# Edits to a minibinder against a hemerythrin-like protein

The target is the hemerythrin-like metal-binding protein from Desulfocurvibacter africanus.

Target sequence: MGKITWCSDFCVGVAEIDAQHERLVSMVNELFRAYMLGREKDVLSDIITGLSDYTAYHFSTEERLMDEHAYPATAEHRLEHREFIDRSIDFLLAYTSSNQEQNLAPVVLDYLEDWLLKHIRGTDVELGEFLRDKGVQ

Starting binder: NLEELEKEMDEVFKLIMALLRELKATVKELIRVRKELKAAGGGSEELKKEIKRLQKKIEEIAKEHKEALKIWLEIYKAIKRANQ

Predicted complex (target, then binder):
Amino acid sequence: MGKITWCSDFCVGVAEIDAQHERLVSMVNELFRAYMLGREKDVLSDIITGLSDYTAYHFSTEERLMDEHAYPATAEHRLEHREFIDRSIDFLLAYTSSNQEQNLAPVVLDYLEDWLLKHIRGTDVELGEFLRDKGVQ
Amino acid sequence: NLEELEKEMDEVFKLIMALLRELKATVKELIRVRKELKAAGGGSEELKKEIKRLQKKIEEIAKEHKEALKIWLEIYKAIKRANQ
Repeated sequence: MGKITWCSDFCVGVAEIDAQHERLVSMVNELFRAYMLGREKDVLSDIITGLSDYTAYHFSTEERLMDEHAYPATAEHRLEHREFIDRSIDFLLAYTSSNQEQNLAPVVLDYLEDWLLKHIRGTDVELGEFLRDKGVQ
Repeated sequence: NLEELEKEMDEVFKLIMALLRELKATVKELIRVRKELKAAGGGSEELKKEIKRLQKKIEEIAKEHKEALKIWLEIYKAIKRANQ
């Protein structure tokens, strides 16, 4: 069982974005399952770096689509992406400066769930509605 | 003027992206060196010094990123005010 149950409520109606959102949710659930099994320190570095890489890739997808279609709220949407990246750097700093004795997984999981759900189900739904109106599938 | 602000915002954004690339590479290098230290039994002073060097580099890159992001936000706000 994952921390986030993927369902149709997360879909914004743009196939590339929805597939990437599903992948992001699966990565959060992977960290959650490792945490529940007491193995989070074995996977935390891989998941944090993988999430960082994949969210940058995902944000670039959304920002490209926003630019291509002249999305009116591009700047506001980019600001949310930069806020997430800034917070992710804080997690990387905490992880890299420790000798892994501090358990960061609960803090990372709480932030990821809260931010990801708000962003996907709010800001990205607005983008998805705009893109569908422009004929993007 | 507005054109100069937009050019500056693009330049800062390019800096932010370069810092993120360097940060990711440095974190991956740190992880690799930590694994090497563990495989060596944890006693290598050379590997311990390299870990400290990489940790300091990561801190410096993260500080530069926060400073660049602050500048980007200030330019964004200035452009928004000029368009009102």

Every structure and every verdict on binding here comes from prediction, not measurement.

## Around target Glu76 and Ile89

Problem 1. Binder Lys80 forms a salt bridge with target Glu76. What happens if we change lysine 80 to glutamate?

Solution. The edit is expected to reduce affinity relative to the incumbent, the best design so far, which here is the starting binder. No reliable bound structure emerges. Reversing the charge probably turns attraction into repulsion.

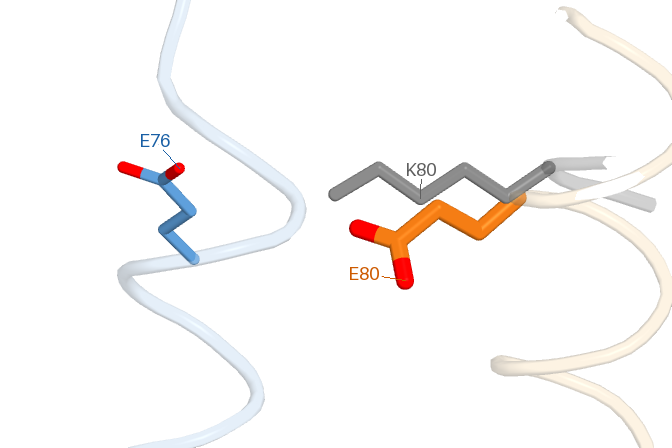
Lysine 80 to glutamate beside target Glu76, with the old side chain gray, the new one orange and target residues blue. Dashes in these pictures mark polar contacts in a single prediction; a bond that most other predictions lack is treated as absent in the text.

Problem 2. Binder Leu23 rests against target Ile89. What would leucine 23 to phenylalanine do?

Solution. It is expected to hurt badly, and the complex becomes uncertain. A rigid ring may not fit where a branched leucine does.

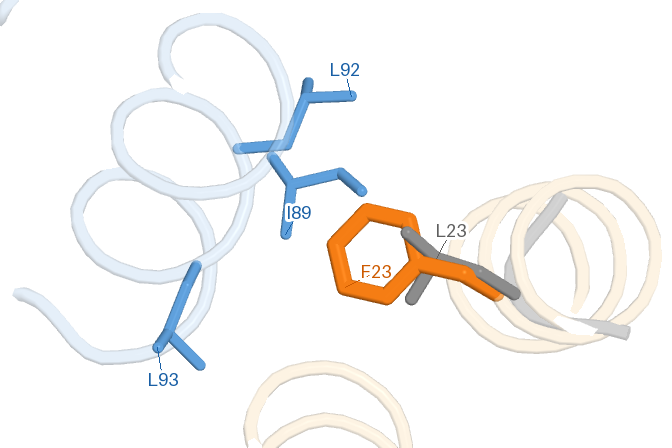
Leucine 23 to phenylalanine, with target Ile89, Leu92 and Leu93.

## Around target Thr96 and Ser98

Problem 3. Binder Arg34 lies against target Thr96 and hydrogen-bonds to the backbone of Thr96 and Ser98, where a helix gives way to a loop. How does arginine 34 to asparagine fare?

Solution. We expect a large reduction in affinity, with no dependable pose. Asparagine can donate hydrogen bonds but is probably too short to reach that backbone.

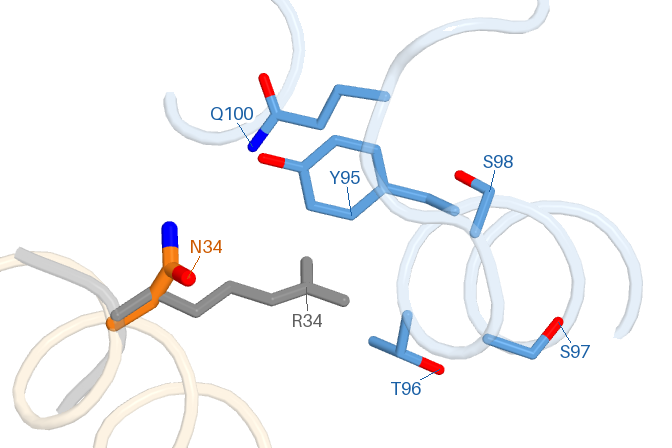
Arginine 34 to asparagine, overlaid on the incumbent's pose, with target Tyr95 through Ser98 and Gln100.

Problem 4. Given the same contacts with the target backbone, what about arginine 34 to lysine?

Solution. This too is expected to hurt greatly, and the binder cannot be placed with confidence. Positive charge alone seems insufficient: arginine's guanidinium group can span neighboring carbonyls more readily than lysine's amine.

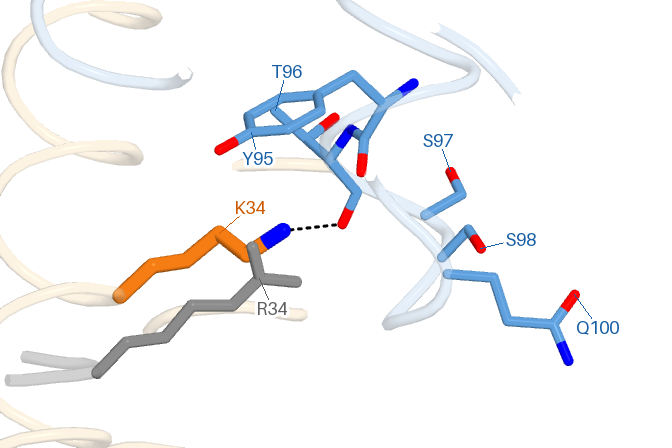
Arginine 34 to lysine, with target Tyr95 through Ser98 and Gln100.

Problem 5. On the binder's second helix, Ile58 also meets target Thr96. What follows from isoleucine 58 to alanine?

Solution. The edit is expected to enhance affinity, and Ala58 joins the incumbent. Alanine still touches Thr96. Binder Leu23 and Val27 now reach target Leu92, and Val27 also meets Tyr95, while binder Leu20 loses target Ile85. Less bulk may let the helices settle more snugly.

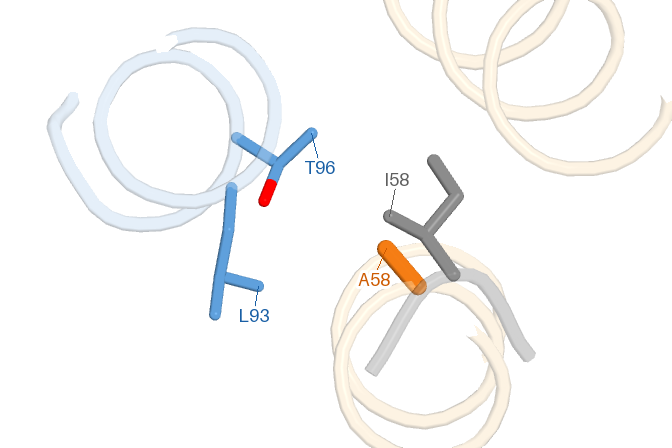
Isoleucine 58 to alanine, with target Leu93 and Thr96.

## Along the target from Ala75 to Thr96

Problem 6. Binder Tyr76 lies against target Ala75 and Leu79. What is the effect of tyrosine 76 to phenylalanine?

Solution. Affinity is expected to fall. The ring keeps the same partners, so the contacts do not explain the cost of removing the hydroxyl.

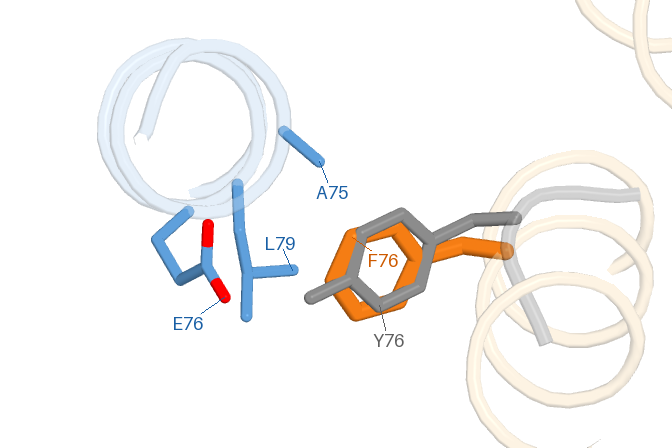
Tyrosine 76 to phenylalanine, with target Ala75, Glu76 and Leu79.

Problem 7. Binder Ala58 touches target Thr96. Suppose we change alanine 58 to leucine?

Solution. That is expected to hurt severely, leaving no trustworthy complex. Alanine outperforms both isoleucine and leucine, which suggests that space here is tight.

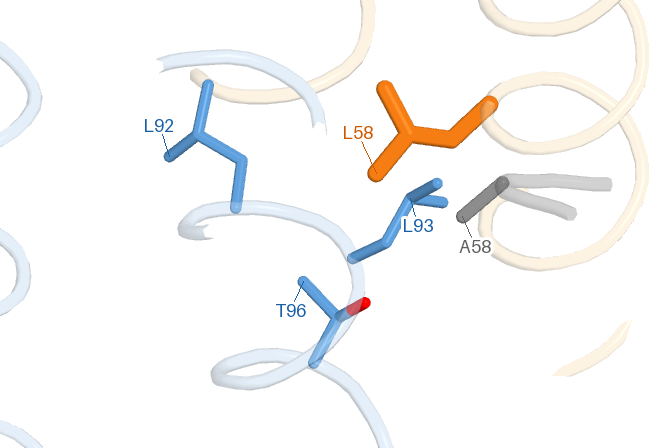
Alanine 58 to leucine, with target Leu92, Leu93 and Thr96.

Problem 8. Binder Leu20 contacts target Ile89. Where does leucine 20 to phenylalanine lead?

Solution. It is expected to reduce affinity. Yet the ring touches target Ile85 and Ser88 as well as Ile89, binder Met17 reaches Ile85, and binder Lys28 forms a salt bridge with target Asp53. These gains leave the result unexplained; added contact need not mean better fit.

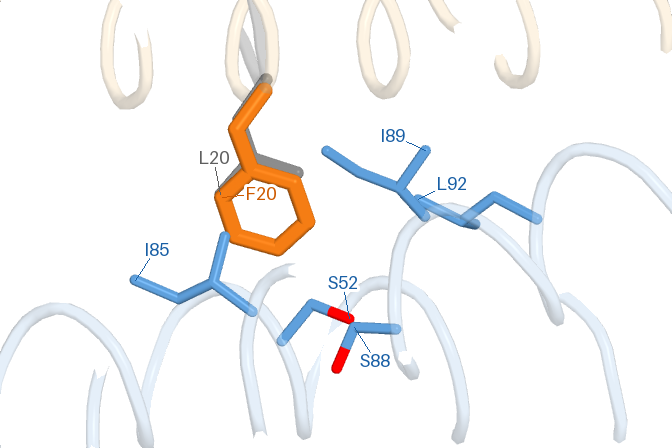
Leucine 20 to phenylalanine, with target Ser52, Ile85, Ser88, Ile89 and Leu92.

## Beside target Glu76

Problem 9. Binder Lys80 still pairs with target Glu76. What should we expect from lysine 80 to leucine?

Solution. The edit is expected to hurt. Leucine finds no lasting partner on the target. Binder Val27 picks up target Thr96, but this apparently cannot repay the lost salt bridge.

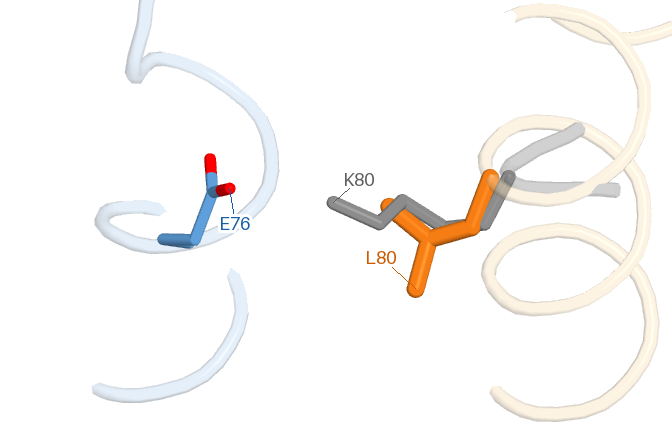
Lysine 80 to leucine, with target Glu76.

Problem 10. At that same salt bridge, how does lysine 80 to glutamine compare with the incumbent?

Solution. Lower affinity is expected. Glutamine only grazes target Ala75. Acidic, nonpolar and neutral polar replacements all fall short, so positive charge is probably what matters.

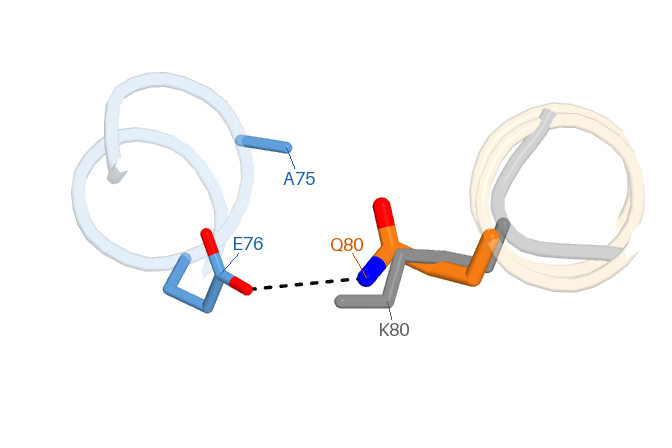
Lysine 80 to glutamine, with target Ala75 and Glu76.

## Across the helical contact face

Problem 11. Binder Arg34 hydrogen-bonds to the backbone of target Thr96 and Ser98. What comes of arginine 34 to threonine?

Solution. It is expected to reduce affinity sharply, and no convincing pose is found. Threonine, like asparagine, probably lacks the reach.

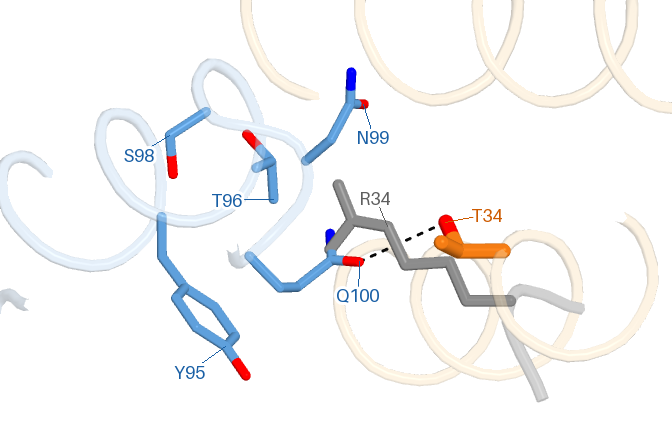
Arginine 34 to threonine, with target Tyr95, Thr96, Ser98, Asn99 and Gln100.

Problem 12. Binder Leu73 brushes target Leu79. What does leucine 73 to glycine do?

Solution. The edit is expected to hurt a great deal, and the binder's placement becomes doubtful. So light a contact hardly explains this. Glycine's flexibility may destabilize the second helix.

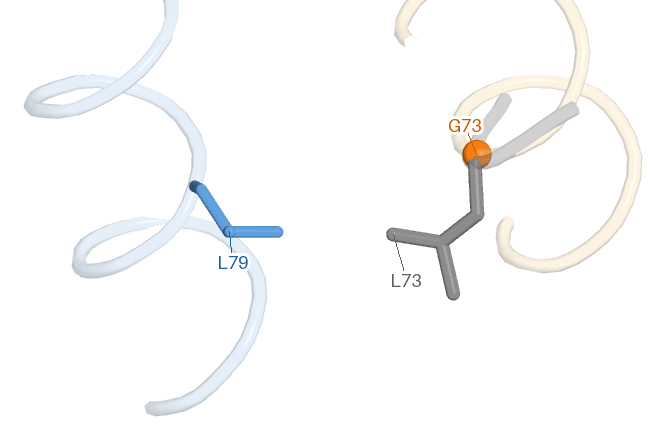
Leucine 73 to glycine, with target Leu79.

Problem 13. Binder Ala62 sits against target Leu93. What is your forecast for alanine 62 to isoleucine?

Solution. A steep drop in affinity is expected, with no reliable complex. Position 62 is a helical turn from 58, and the same crowding may apply.

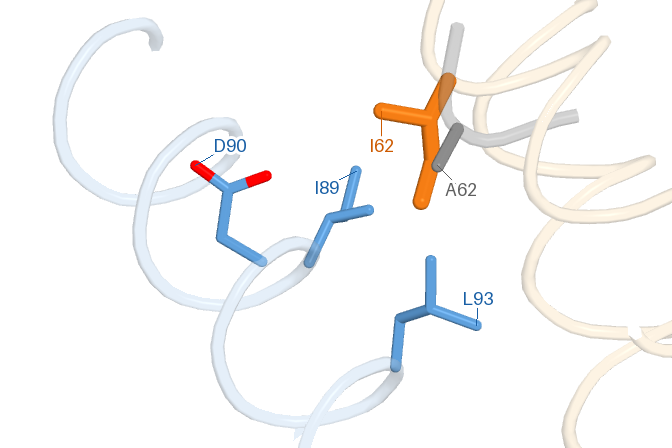
Alanine 62 to isoleucine, with target Ile89, Asp90 and Leu93.

Problem 14. Binder Leu30 leans on target Thr96. How does leucine 30 to methionine turn out?

Solution. It is expected to hurt. Methionine still meets Thr96, so the contacts offer no explanation, though a more flexible chain may cost more to hold in place.

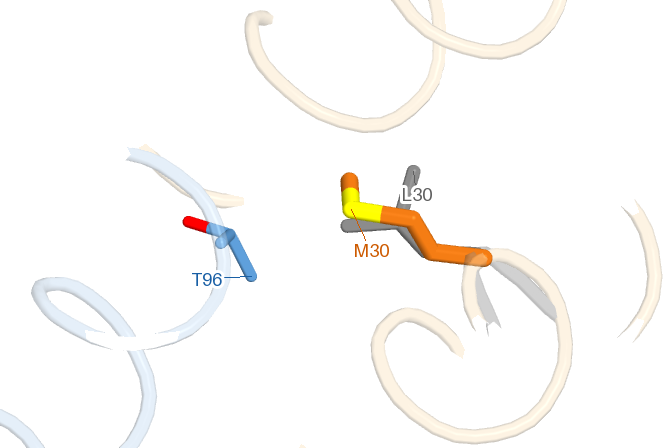
Leucine 30 to methionine, with target Thr96.

Problem 15. Binder Ile16 makes faint contact with target Ile85. What about isoleucine 16 to valine?

Solution. Affinity is expected to fall greatly, and the pose is no longer dependable. The interface gives little reason why. Perhaps the missing carbon supports packing between the binder's own helices.

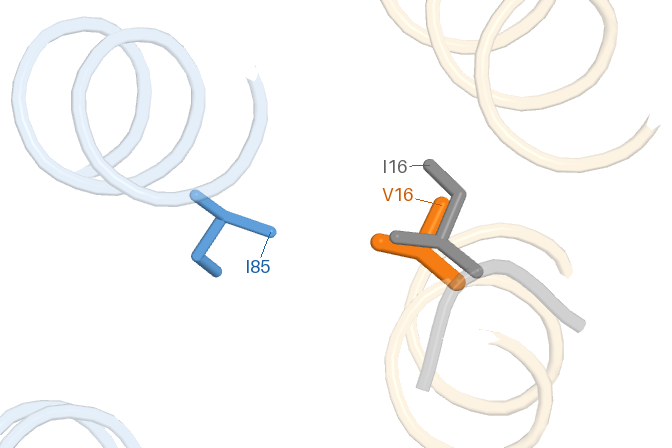
Isoleucine 16 to valine, with target Ile85.

## Around target Ser45 and Tyr95

Problem 16. Binder Ile31 is in contact with target Ser45 and Tyr95. What happens with isoleucine 31 to threonine?

Solution. The edit is expected to enhance affinity greatly, and Thr31 is carried forward with Ala58. Threonine stays against Ser45 and hydrogen-bonds to both Ser45 and Tyr95. It likely suits these hydroxyl-bearing neighbors because it keeps a branched shape while offering a hydroxyl of its own.

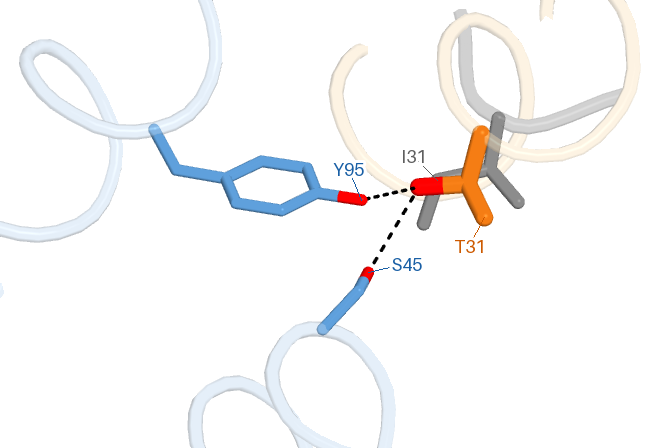
Isoleucine 31 to threonine, with target Ser45 and Tyr95.

Problem 17. Binder Arg34 now hydrogen-bonds to the backbone of target Tyr95, Thr96 and Ser98. How does arginine 34 to lysine do in this incumbent?

Solution. It is expected to hurt, though less than in trial 4. Of those backbone bonds, lysine keeps only the one to Ser98, while binder Glu59 gains contact with target Leu93. The intervening edits may steady the complex, but lysine still seems unable to match arginine's spread of donors.

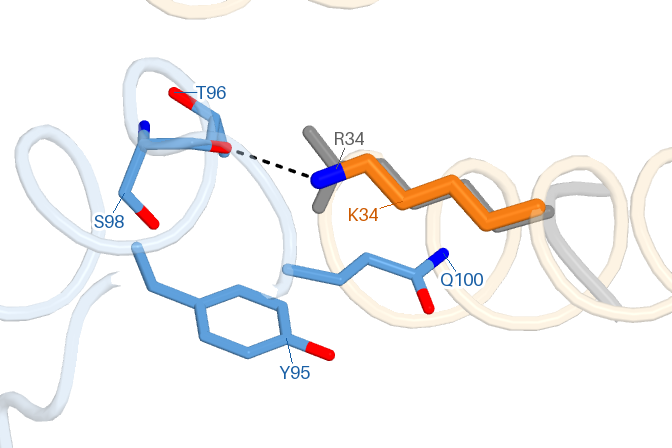
Arginine 34 to lysine, with target Tyr95, Thr96, Ser98 and Gln100.

## Around target Arg82 and Asp53

Problem 18. Binder Phe13 rests on target Arg82 and Ile85. What results from phenylalanine 13 to alanine?

Solution. Affinity is expected to stay about the same, and the incumbent keeps Phe13. Alanine only skims Arg82, but binder Asp10 forms a salt bridge with target Arg78, and binder Met17 meets target Ala56 and Ile85. These contacts may offset the missing ring.

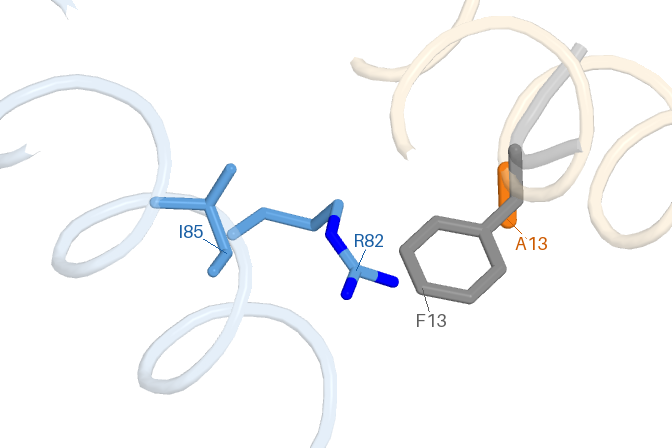
Phenylalanine 13 to alanine, with target Arg82 and Ile85.

Problem 19. Binder Lys24 lies along target Thr49 and Asp53, forming a salt bridge with the latter. What do we get from lysine 24 to arginine?

Solution. The edit is expected to help, and Arg24 enters the incumbent. Arginine retains those interactions and also packs against and hydrogen-bonds to target Ser52. Binder Met17 gains target Ala56, and binder Val27 and Lys28 gain target Thr49. The broader guanidinium group probably helps by serving Ser52 and Asp53 together.

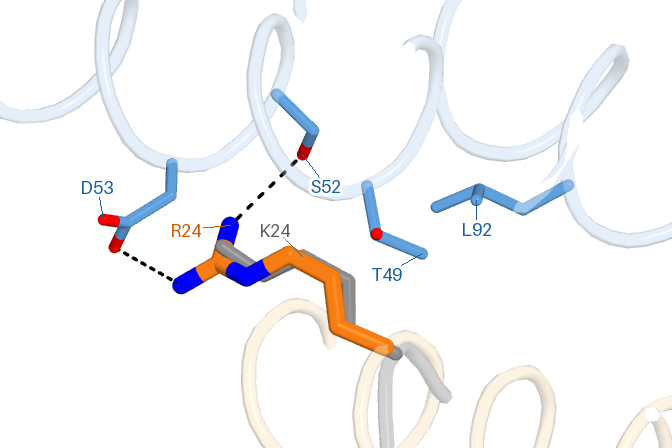
Lysine 24 to arginine, with target Thr49, Ser52, Asp53 and Leu92.

## What the target wants from a binder

The best design combines isoleucine 58 to alanine, isoleucine 31 to threonine and lysine 24 to arginine. Its interface is modelled with confidence, and it is expected to enhance affinity greatly over the start.

Final binder: NLEELEKEMDEVFKLIMALLRELRATVKELTRVRKELKAAGGGSEELKKEIKRLQKKAEEIAKEHKEALKIWLEIYKAIKRANQ

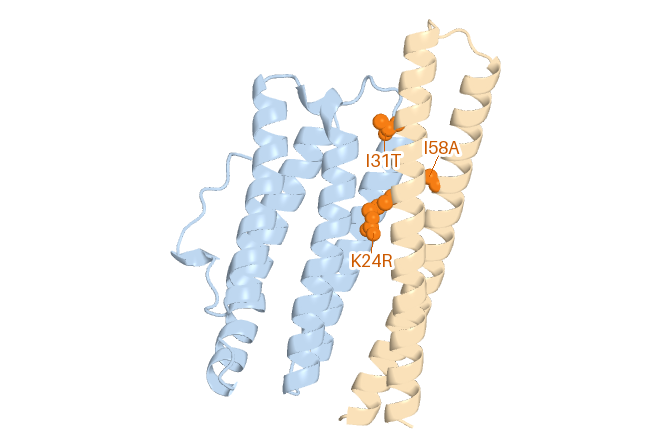
The whole final complex, with the target pale blue, the binder pale orange and side chains that differ from the start as orange spheres.

In the nonpolar middle of the site, the predictions favor modest side chains: leucine at binder positions 20, 23 and 30, against target Ile89, Leu92 and Thr96, and alanine at 58 and 62, facing target Thr96 and Leu93. They disfavor phenylalanine at 20 or 23, methionine at 30, and bulk at 58 or 62.

Around that middle, they favor matched polar groups. Binder Arg34 reaches the target backbone at Tyr95, Thr96 and Ser98, Thr31 bonds to target Ser45 and Tyr95, Arg24 engages target Ser52 and Asp53, and Lys80 pairs with target Glu76. Shortening 34, even to lysine, or removing the positive charge at 80 is expected to hurt. Binder His65 and Lys66 also meet target Asp86, and Lys66 meets Asp90, though no trial tests them.

The predictions also favor keeping binder Ile16, Leu73 and Tyr76, for reasons the contacts leave unclear, whereas Phe13 can give way to alanine with little expected change.